# Side-chain replacements in a nanobody designed against ribosomal protein uL24

Target, large ribosomal subunit protein uL24 from Synechococcus sp.: MATASPTRTKMRIRKGDTVQVIAGKDKGKTGEVLRTLPWENRVVVQGVNLRTRHVKPAQEGESGRIVTEEASLHASNVMVYSTDKKVASRVEIVVDKDGNKKRKLKKTGELLD

Starting nanobody (the binder), numbered sequentially along the chain: QVQLQESGGGLVQPGGSLRLSCSASGSTFGIISMGWYRQALGKQRELVANISISGKIFYIDSVKGRFTISRDNAKNMVYLQMNSLKPEDTAVYFCNARPPDPYDPGRIVLYWGQGTQVTVSS

Structure prediction before any mutation:
């Protein structure tokens, strides 16, 4: 019996990175990555892909309420963003003098770690 | 429930300054960050600045160097000092807070204040 299982995509975007949306309705927006969903190759970016949800009332007789939250977006729709150089860039992995892997912006040379 | 109350908006000439304040009251336990969004006429609401409970700060490019966010954790207050204001900064500014959802505690949601108008014009 053979089954196809989804594979986890190795993601170079991490929680805390600043990213720019490069495709879709929020193209051009920047924000901090709040969390990653590596299984799905998705990220949640602060202030991006906002949606509202109706929440049931807490007490009988009260109106429900509306809350806002960020929906996830596919990681291919964002790139790590340099606020200093104002440019989105792909990330490459480099090795420092101690042998530790670091993430580096290809366009700017900035180290992210 | 978290209640947010903004103040400090108004009309100012280009190059001027305003300081926005926001207080959070009610069920403030577990708030992980507070911040400011803005919405210009005919546009979507956009993040401006955020400050986490640990003190980590984010600004969008268009305000970096001109705006300063700060908070007083003991009072659940957040402030936005806006200097060198430009007409492009004209918008309704909304305070936000990120508490746990009382009906789904593993979920963090945004709560909004009522908004305060900032108008930058000659």
């Amino acid at each position: 019996m053979a089954t196809a299982s989804p594979t986890r995509t190795k993601m170079r975007i991490r929680k805390g990175d600043t990213v720019q949306v490069i495709a879709g309705k929020d193209k051009g927006k920047t924000g901090e990555v709040l969390r990653t969903l590596p299984w799905e190759n998705r990220v949640v970016v602060q202030g991006v892909n906002l949606r509202t949800r109706h929440v049931k009332p807490a007490q009988e007789g009260e109106s429900g309420r509306i809350v806002t939250e960020e929906a996830s977006l596919h990681a291919s729709n964002v790139m790590v963003y340099s606020t200093d150089k104002k440019v989105a860039s792909r990330v490459e992995i480099v090795v420092d003098k101690d042998g530790n892997k670091k993430r580096k912006l290809k366009k700017t040379g900035e180290l992210l770690d | 429930q978290v209640q947010l109350q903004e103040s400090g908006g108004g009309l100012v000439q280009p190059g001027g300054s305003l300081r926005l304040s926001c207080s959070a009251s009610g069920s403030t336990f577990g708030i992980i960050s507070m911040g400011w969004y803005r919405q210009a006429l005919g546009k979507q609401r956009e993040l401006v600045a955020n400050i986490s409970i640990s003190g980590k700060i984010f600004y969008i490019d268009s305000v970096k160097g001109r705006f300063t966010i700060s908070r007083d954790n003991a009072k659940n207050m957040v402030y936005l000092q806006m200097n060198s204001l430009k007409p492009e900064d004209t918008a309704v500014y909304f305070c936000n807070a990120r508490p746990p959802d009382p009906y789904d505690p593993g979920r963090i949601v945004l709560y909004w204040g009522q908004g305060t108008q900032v108008t930058v014009s000659s």

All structures and binding outcomes here were predicted, and none was measured.

## 1. Asn50→Gly and Leu110→Tyr

In the starting binder, the first parent, CDR2 Asn50 hydrogen-bonded to and packed against target Gln46. CDR3 Leu110 lay against target Thr68, their backbones hydrogen-bonded. The short version for this pair was much worse predicted binding. No reliable pose emerged. Glycine lacks the amide that engaged target Gln46, and tyrosine may have crowded the backbone pairing, but their effects were not separated.

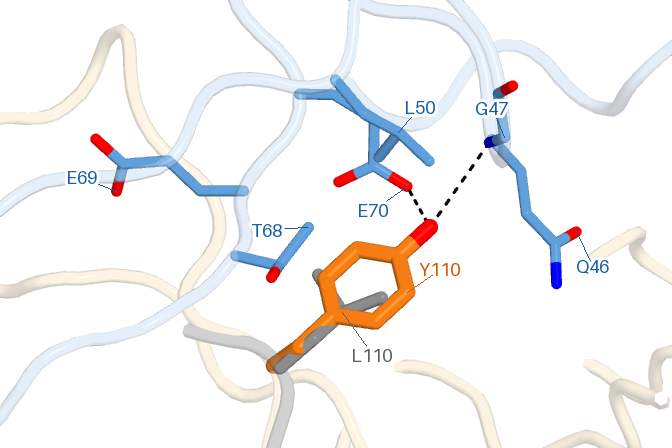
Leu110→Tyr near target Thr68, Glu69 and Glu70, with the old side chain gray, the new one orange and target residues blue. Throughout, dashed lines are the polar contacts of just the one model drawn; a bond that most other predictions lack is treated as absent in the text.

## 2. Lys56→Asn and Tyr111→Ile

CDR2 Lys56 packed and formed a salt bridge with target Glu32, and hydrogen-bonded to the target Gly16 backbone. CDR3 Tyr111 hydrogen-bonded to target Arg65. There was reason to expect that these replacements weakened binding. The complex could not be modelled confidently. Asparagine lacks lysine's charge and reach, and isoleucine has no hydroxyl, so either could have contributed.

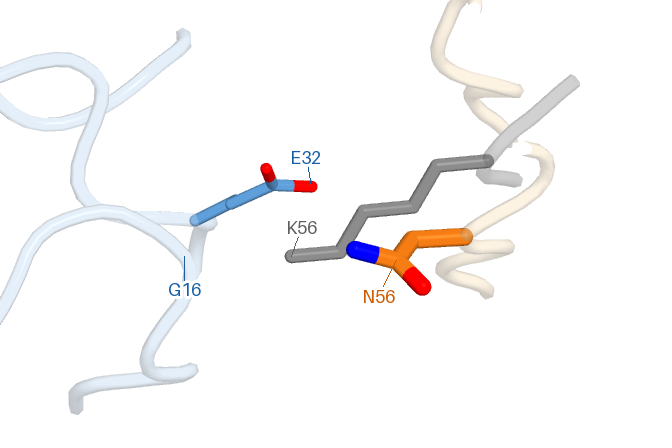
Lys56→Asn beside target Gly16 and Glu32.

## 3. Ile108→Phe and Val109→Ile

In CDR3, Ile108 only grazed target Glu69, while Val109 packed against target Val67. Relative to the parent, this design was predicted to bind better, and it became the new parent. Ile109 still met target Val67, whereas Phe108 made no lasting contact. Binder Asp61 and Tyr111 gained packing on target Lys86 and Arg65, respectively, while binder Asp101 and Tyr103 lost contacts with that arginine. Isoleucine's extra carbon may have improved the hydrophobic fit, although neither replacement was tested alone.

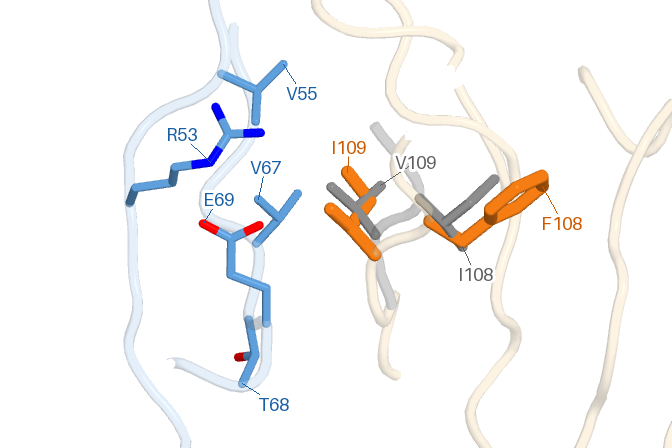
Val109→Ile and Ile108→Phe with target Val67, Thr68 and Glu69.

## 4. Arg98→Phe, Pro102→Lys and Leu110→Ser

Within CDR3, Arg98 formed a salt bridge with target Glu70, Pro102 brushed target Ala58, and Leu110 paired with target Thr68. In short, computed binding was much worse. The binder had no dependable placement. Phenylalanine cannot form the salt bridge, serine offers little packing surface, and removing proline may have loosened the loop.

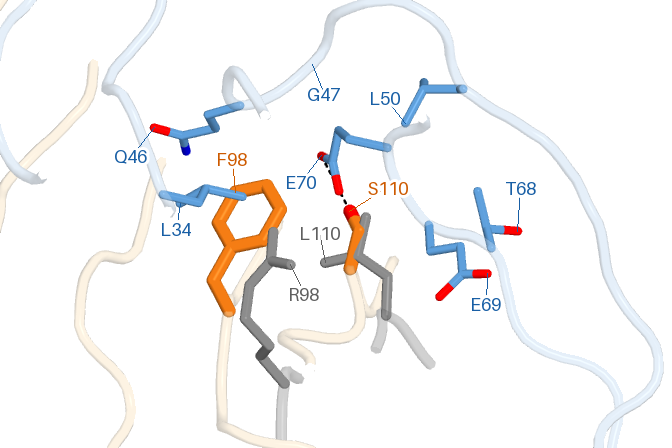
Leu110→Ser and Arg98→Phe near target Gln46, Thr68 and Glu70.

## 5. Asn50→Ser, Arg98→Leu and Asp101→Tyr

Binder Asn50 engaged target Gln46, while CDR3 Arg98 and Asp101 formed salt bridges with target Glu70 and Arg53, respectively. There was reason to expect far weaker binding from this combination. Its pose was uncertain. Removing both charges plausibly cost the loop its complementarity to the target, though the shorter Ser50 may also have mattered.

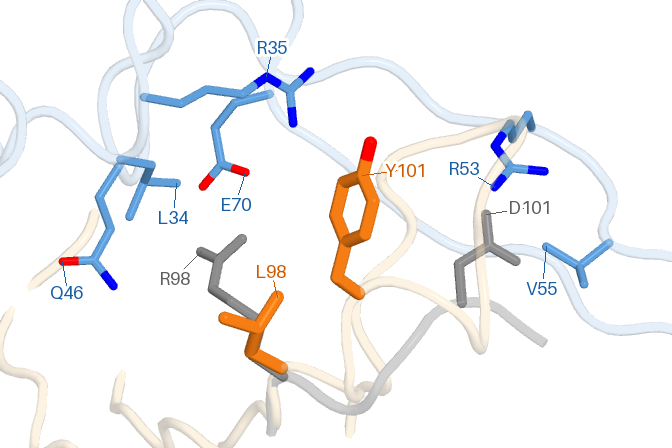
Arg98→Leu and Asp101→Tyr, overlaid on the parent's pose, near target Arg53 and Glu70.

## 6. Phe58→Leu

CDR2 Phe58 rested on Thr30 and Gly31 in a target strand. Relative to the parent, the leucine design was predicted to bind worse. Leu58 packed only on target Gly31. Binder Asp101 also lost its salt bridge to target Arg53, and binder Tyr103 its packing on target Val55. Glycine leaves a strand's backbone exposed, and a flat ring probably covered that surface better than a branched chain.

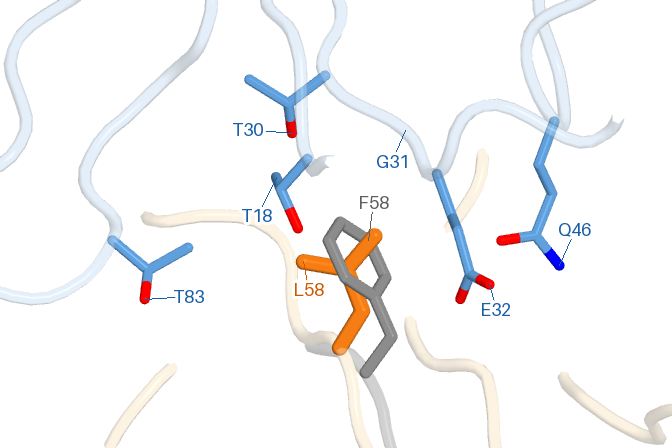
Phe58→Leu beside target Thr18, Thr30 and Gly31.

## 7. Phe58→Tyr

This replacement added a hydroxyl to the binder ring lying on target Thr30 and Gly31. The short version was worse predicted binding. Tyr58 hydrogen-bonded to target Thr30 but no longer packed on either residue, and binder Tyr111 lost contact with target Val67. Accommodating the hydroxyl may have displaced the ring.

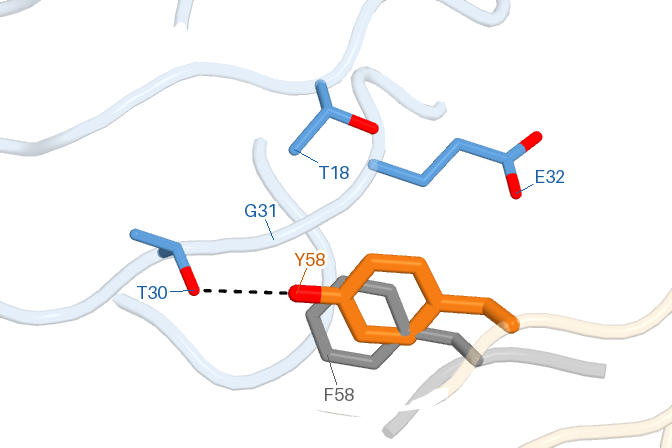
Phe58→Tyr beside target Thr30, Gly31 and Glu32.

## 8. Gly30→Ser, Ile53→Asn and Ser54→Ala

Binder Gly30 in CDR1, and Ile53 and Ser54 in CDR2, had no consistent target contacts. There was reason to expect that these replacements strengthened binding, and all three were carried forward. The new residues also stayed clear of the target, and binder Asn50 lost its hydrogen bond to target Gln46. The contacts did not explain the gain, which may have come from loop conformation.

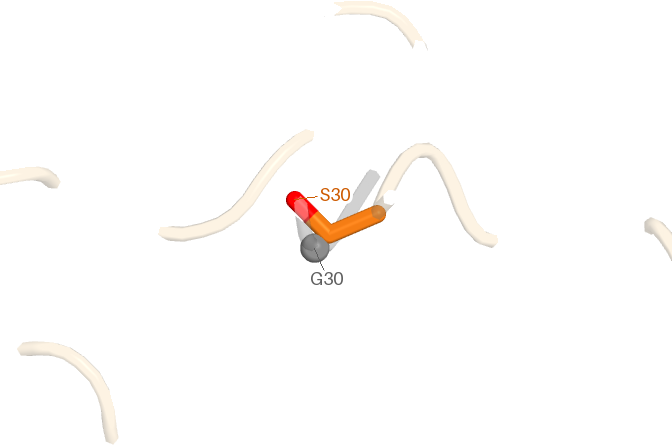
Gly30→Ser, with no target residue close enough to be drawn.

## 9. Phe58→Arg

Binder Phe58 still covered target Thr30 and Gly31. Relative to the parent, the arginine design was expected to bind much worse. Arg58 exchanged that packing for a hydrogen bond to target Thr30, and binder Leu47 lost contact with target Gln46. Binder Gln1 and Asn50 gained hydrogen bonds to target Arg65 and Gln46, respectively, and binder Ile109 reached target Glu69. These additions apparently could not compensate for putting a flexible, charged chain in the ring's place.

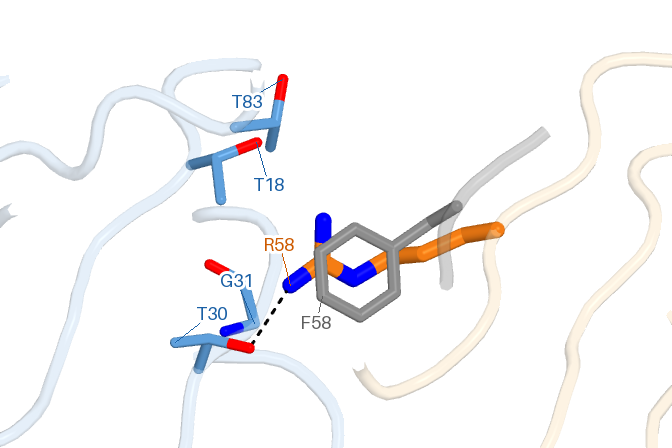
Phe58→Arg near target Thr18, Thr30 and Gly31.

## 10. Ser33→Thr, Pro102→Ser and Tyr103→Asp

CDR1 Ser33 and CDR3 Pro102 lightly touched target Gln46 and Arg65, respectively, and CDR3 Tyr103 packed on target Val55. In brief, predicted binding was much worse with this trio. No convincing complex was obtained. Aspartate is a poor partner for valine, and losing proline may have relaxed the loop, but no single cause could be assigned.

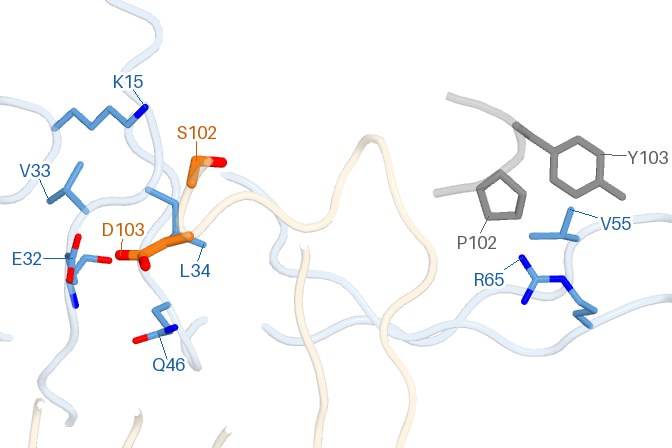
Tyr103→Asp and Pro102→Ser, overlaid on the parent's pose, near target Val55 and Arg65.

## 11. Pro99→Ala

CDR3 Pro99 made no persistent contact with the target. There was reason to expect stronger binding with alanine, and this design became the parent. Ala99 made no steady contact either, but binder Asn50 regained its hydrogen bond to target Gln46, and binder Asp101 its salt bridge to target Arg65. Two like-charge encounters disappeared: binder Asp101 with target Glu69, and binder Arg107 with target Arg35. Releasing proline's backbone constraint may have let CDR3 position its charges better.

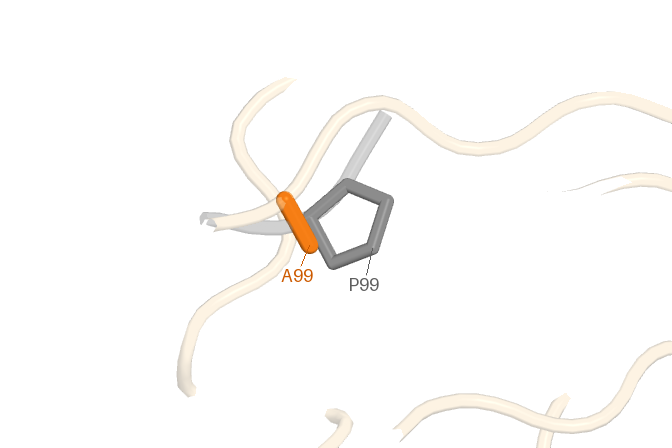
Pro99→Ala, with no target residue within drawing range.

## 12. Arg107→Tyr

CDR3 Arg107 formed a salt bridge with target Glu69 while lying near the similarly charged target Arg53. Relative to the parent, the tyrosine design was predicted to bind far worse. Tyr107 packed on target Arg35 instead, and binder Asp101 lost its salt bridge to target Arg65. The pairing with glutamate was apparently worth more than relief from the nearby repulsion.

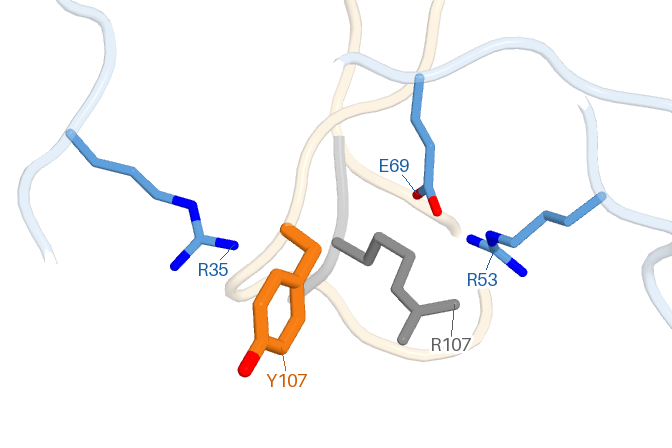
Arg107→Tyr with target Arg35, Arg53 and Glu69.

## 13. Ser30→Gly, Ala99→Pro and Phe108→Ile

These replacements restored three starting binder residues. Ser30 and Ala99 had no regular target contacts, and Phe108 just reached target Glu69. The short version for the reversions was much worse modelled binding. Gly30 and Pro99 stayed off the target, Ile108 packed on target Leu34, and binder Lys56 lost its packing on target Glu32. The result was consistent with design 11, although proline's share could not be determined here.

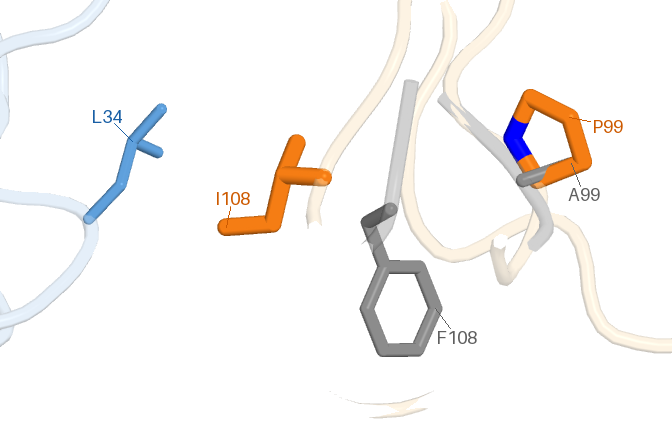
Phe108→Ile and Ala99→Pro, with target Leu34.

## 14. Phe58→Leu

The replacement from design 6 was repeated in the current parent, where Phe58 again spanned target Thr30 and Gly31. There was reason to expect that it weakened binding. Leu58 retained only the contact with target Gly31, while binder Lys64 gained a hydrogen bond to the target Thr83 backbone. The same result in two backgrounds suggested that leucine covered too little of this strand.

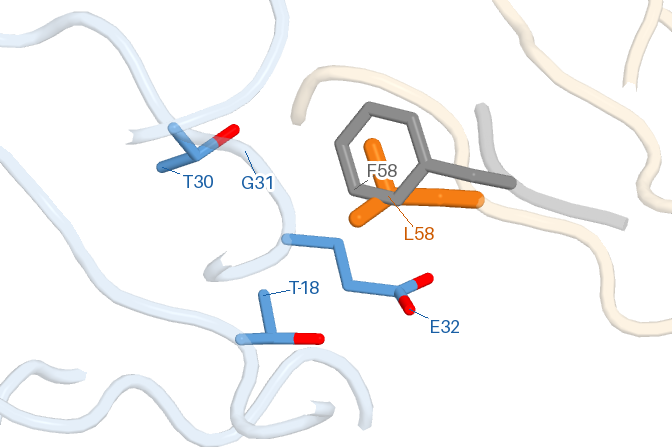
Phe58→Leu beside target Thr30, Gly31 and Glu32.

## 15. Asn50→Tyr, Phe58→Tyr and Tyr103→Phe

Binder Asn50 engaged target Gln46, Phe58 lay on target Thr30 and Gly31, and Tyr103 packed on target Ala58. Relative to the parent, this design was expected to bind much worse. Tyr50 packed on target Gln46 and Glu32 and hydrogen-bonded to the latter. Tyr58 hydrogen-bonded to and packed on target Thr30 but left Gly31, and Phe103 touched target Ala58 and Arg65. Binder Leu47 lost target Gln46. The bulkier CDR2 may have seated poorly despite its new contacts, and Tyr58 alone had already been unfavorable.

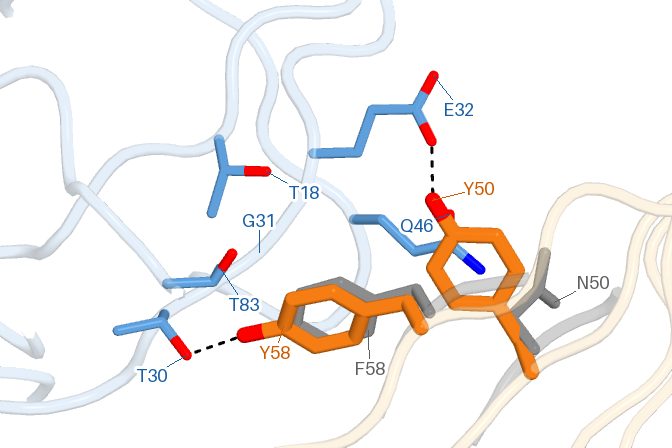
Phe58→Tyr and Asn50→Tyr near target Thr30, Gly31, Glu32 and Gln46.

## 16. Asn50→His and Asp101→Thr

Binder Asn50 hydrogen-bonded to and packed on target Gln46, and binder Asp101 paired with target Arg65. In short, computed binding was far worse. His50 kept the packing without the hydrogen bond, Thr101 made no stable contact, and binder Lys56 stopped packing on target Glu32. Either polar loss could have contributed, although design 8 had tolerated losing that hydrogen bond.

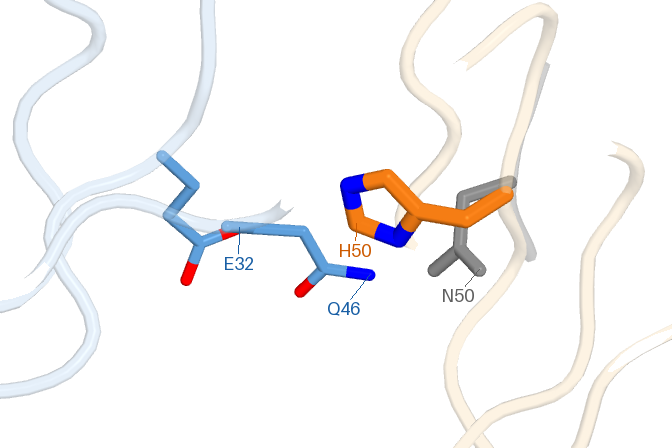
Asn50→His beside target Glu32 and Gln46.

## 17. Ile57→Thr, Tyr103→Gly and Ile109→Arg

CDR2 Ile57 had no steady target contact, while CDR3 Tyr103 and Ile109 packed on target Ala58 and Val67, respectively. There was reason to expect weaker binding after these replacements. Neither Thr57 nor Gly103 engaged the target. Arg109 still packed on target Val67 but approached target Arg65, and binder Lys56 lost its hydrogen bond to target Gly16 and its packing on target Glu32. Charge repulsion and lost packing were both plausible causes.

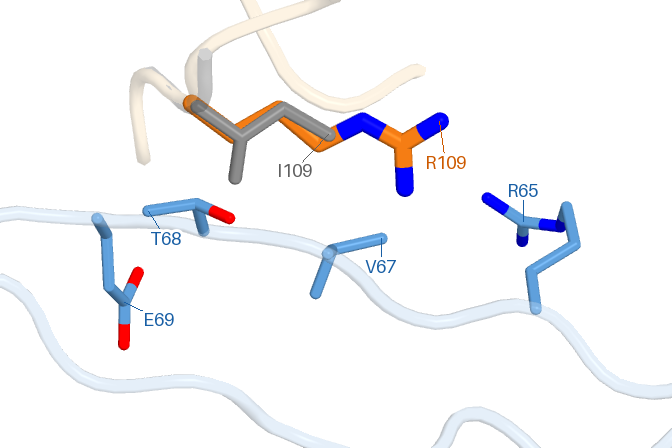
Ile109→Arg with target Arg65, Val67 and Glu69.

## Best design and target preferences

Design 11 was the best overall, with a confidently modelled interface and predicted binding far better than the start. It carried Gly30→Ser, Ile53→Asn, Ser54→Ala, Pro99→Ala, Ile108→Phe and Val109→Ile.

Final sequence: QVQLQESGGGLVQPGGSLRLSCSASGSTFSIISMGWYRQALGKQRELVANISNAGKIFYIDSVKGRFTISRDNAKNMVYLQMNSLKPEDTAVYFCNARAPDPYDPGRFILYWGQGTQVTVSS

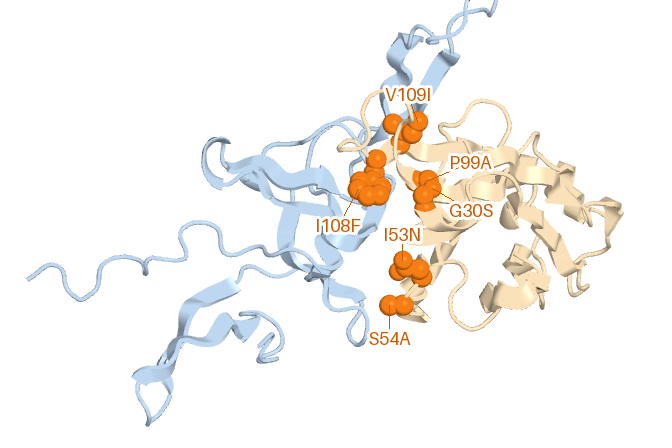
The final complex, with the target pale blue, the binder pale orange and side chains differing from the start as orange spheres.

The predictions favored two main contact regions. In CDR2, Phe58 covered target Thr30 and Gly31 and outperformed leucine, tyrosine and arginine. Beside it, positively charged Lys56 met target Glu32, and the small amide of Asn50 met target Gln46. In CDR3, Arg98, Asp101 and Arg107 complemented target Glu70, Arg65 and Glu69, respectively, while Tyr103, Ile109 and Leu110 packed on target Ala58, Val67 and Thr68. Binder framework residues Tyr37, Gln44, Leu47, Asp61 and Trp112 added contacts that were never tested by replacement.

Single replacements supported only binder Phe58, Arg107 and Ala99, so the other preferences were less certain. Overall, the predictions favored alanine over proline at binder position 99 and an uncharged, hydrophobic side chain at 109. They disfavored removing the paired CDR3 charges or trading the Phe58 ring's packing for a hydrogen bond.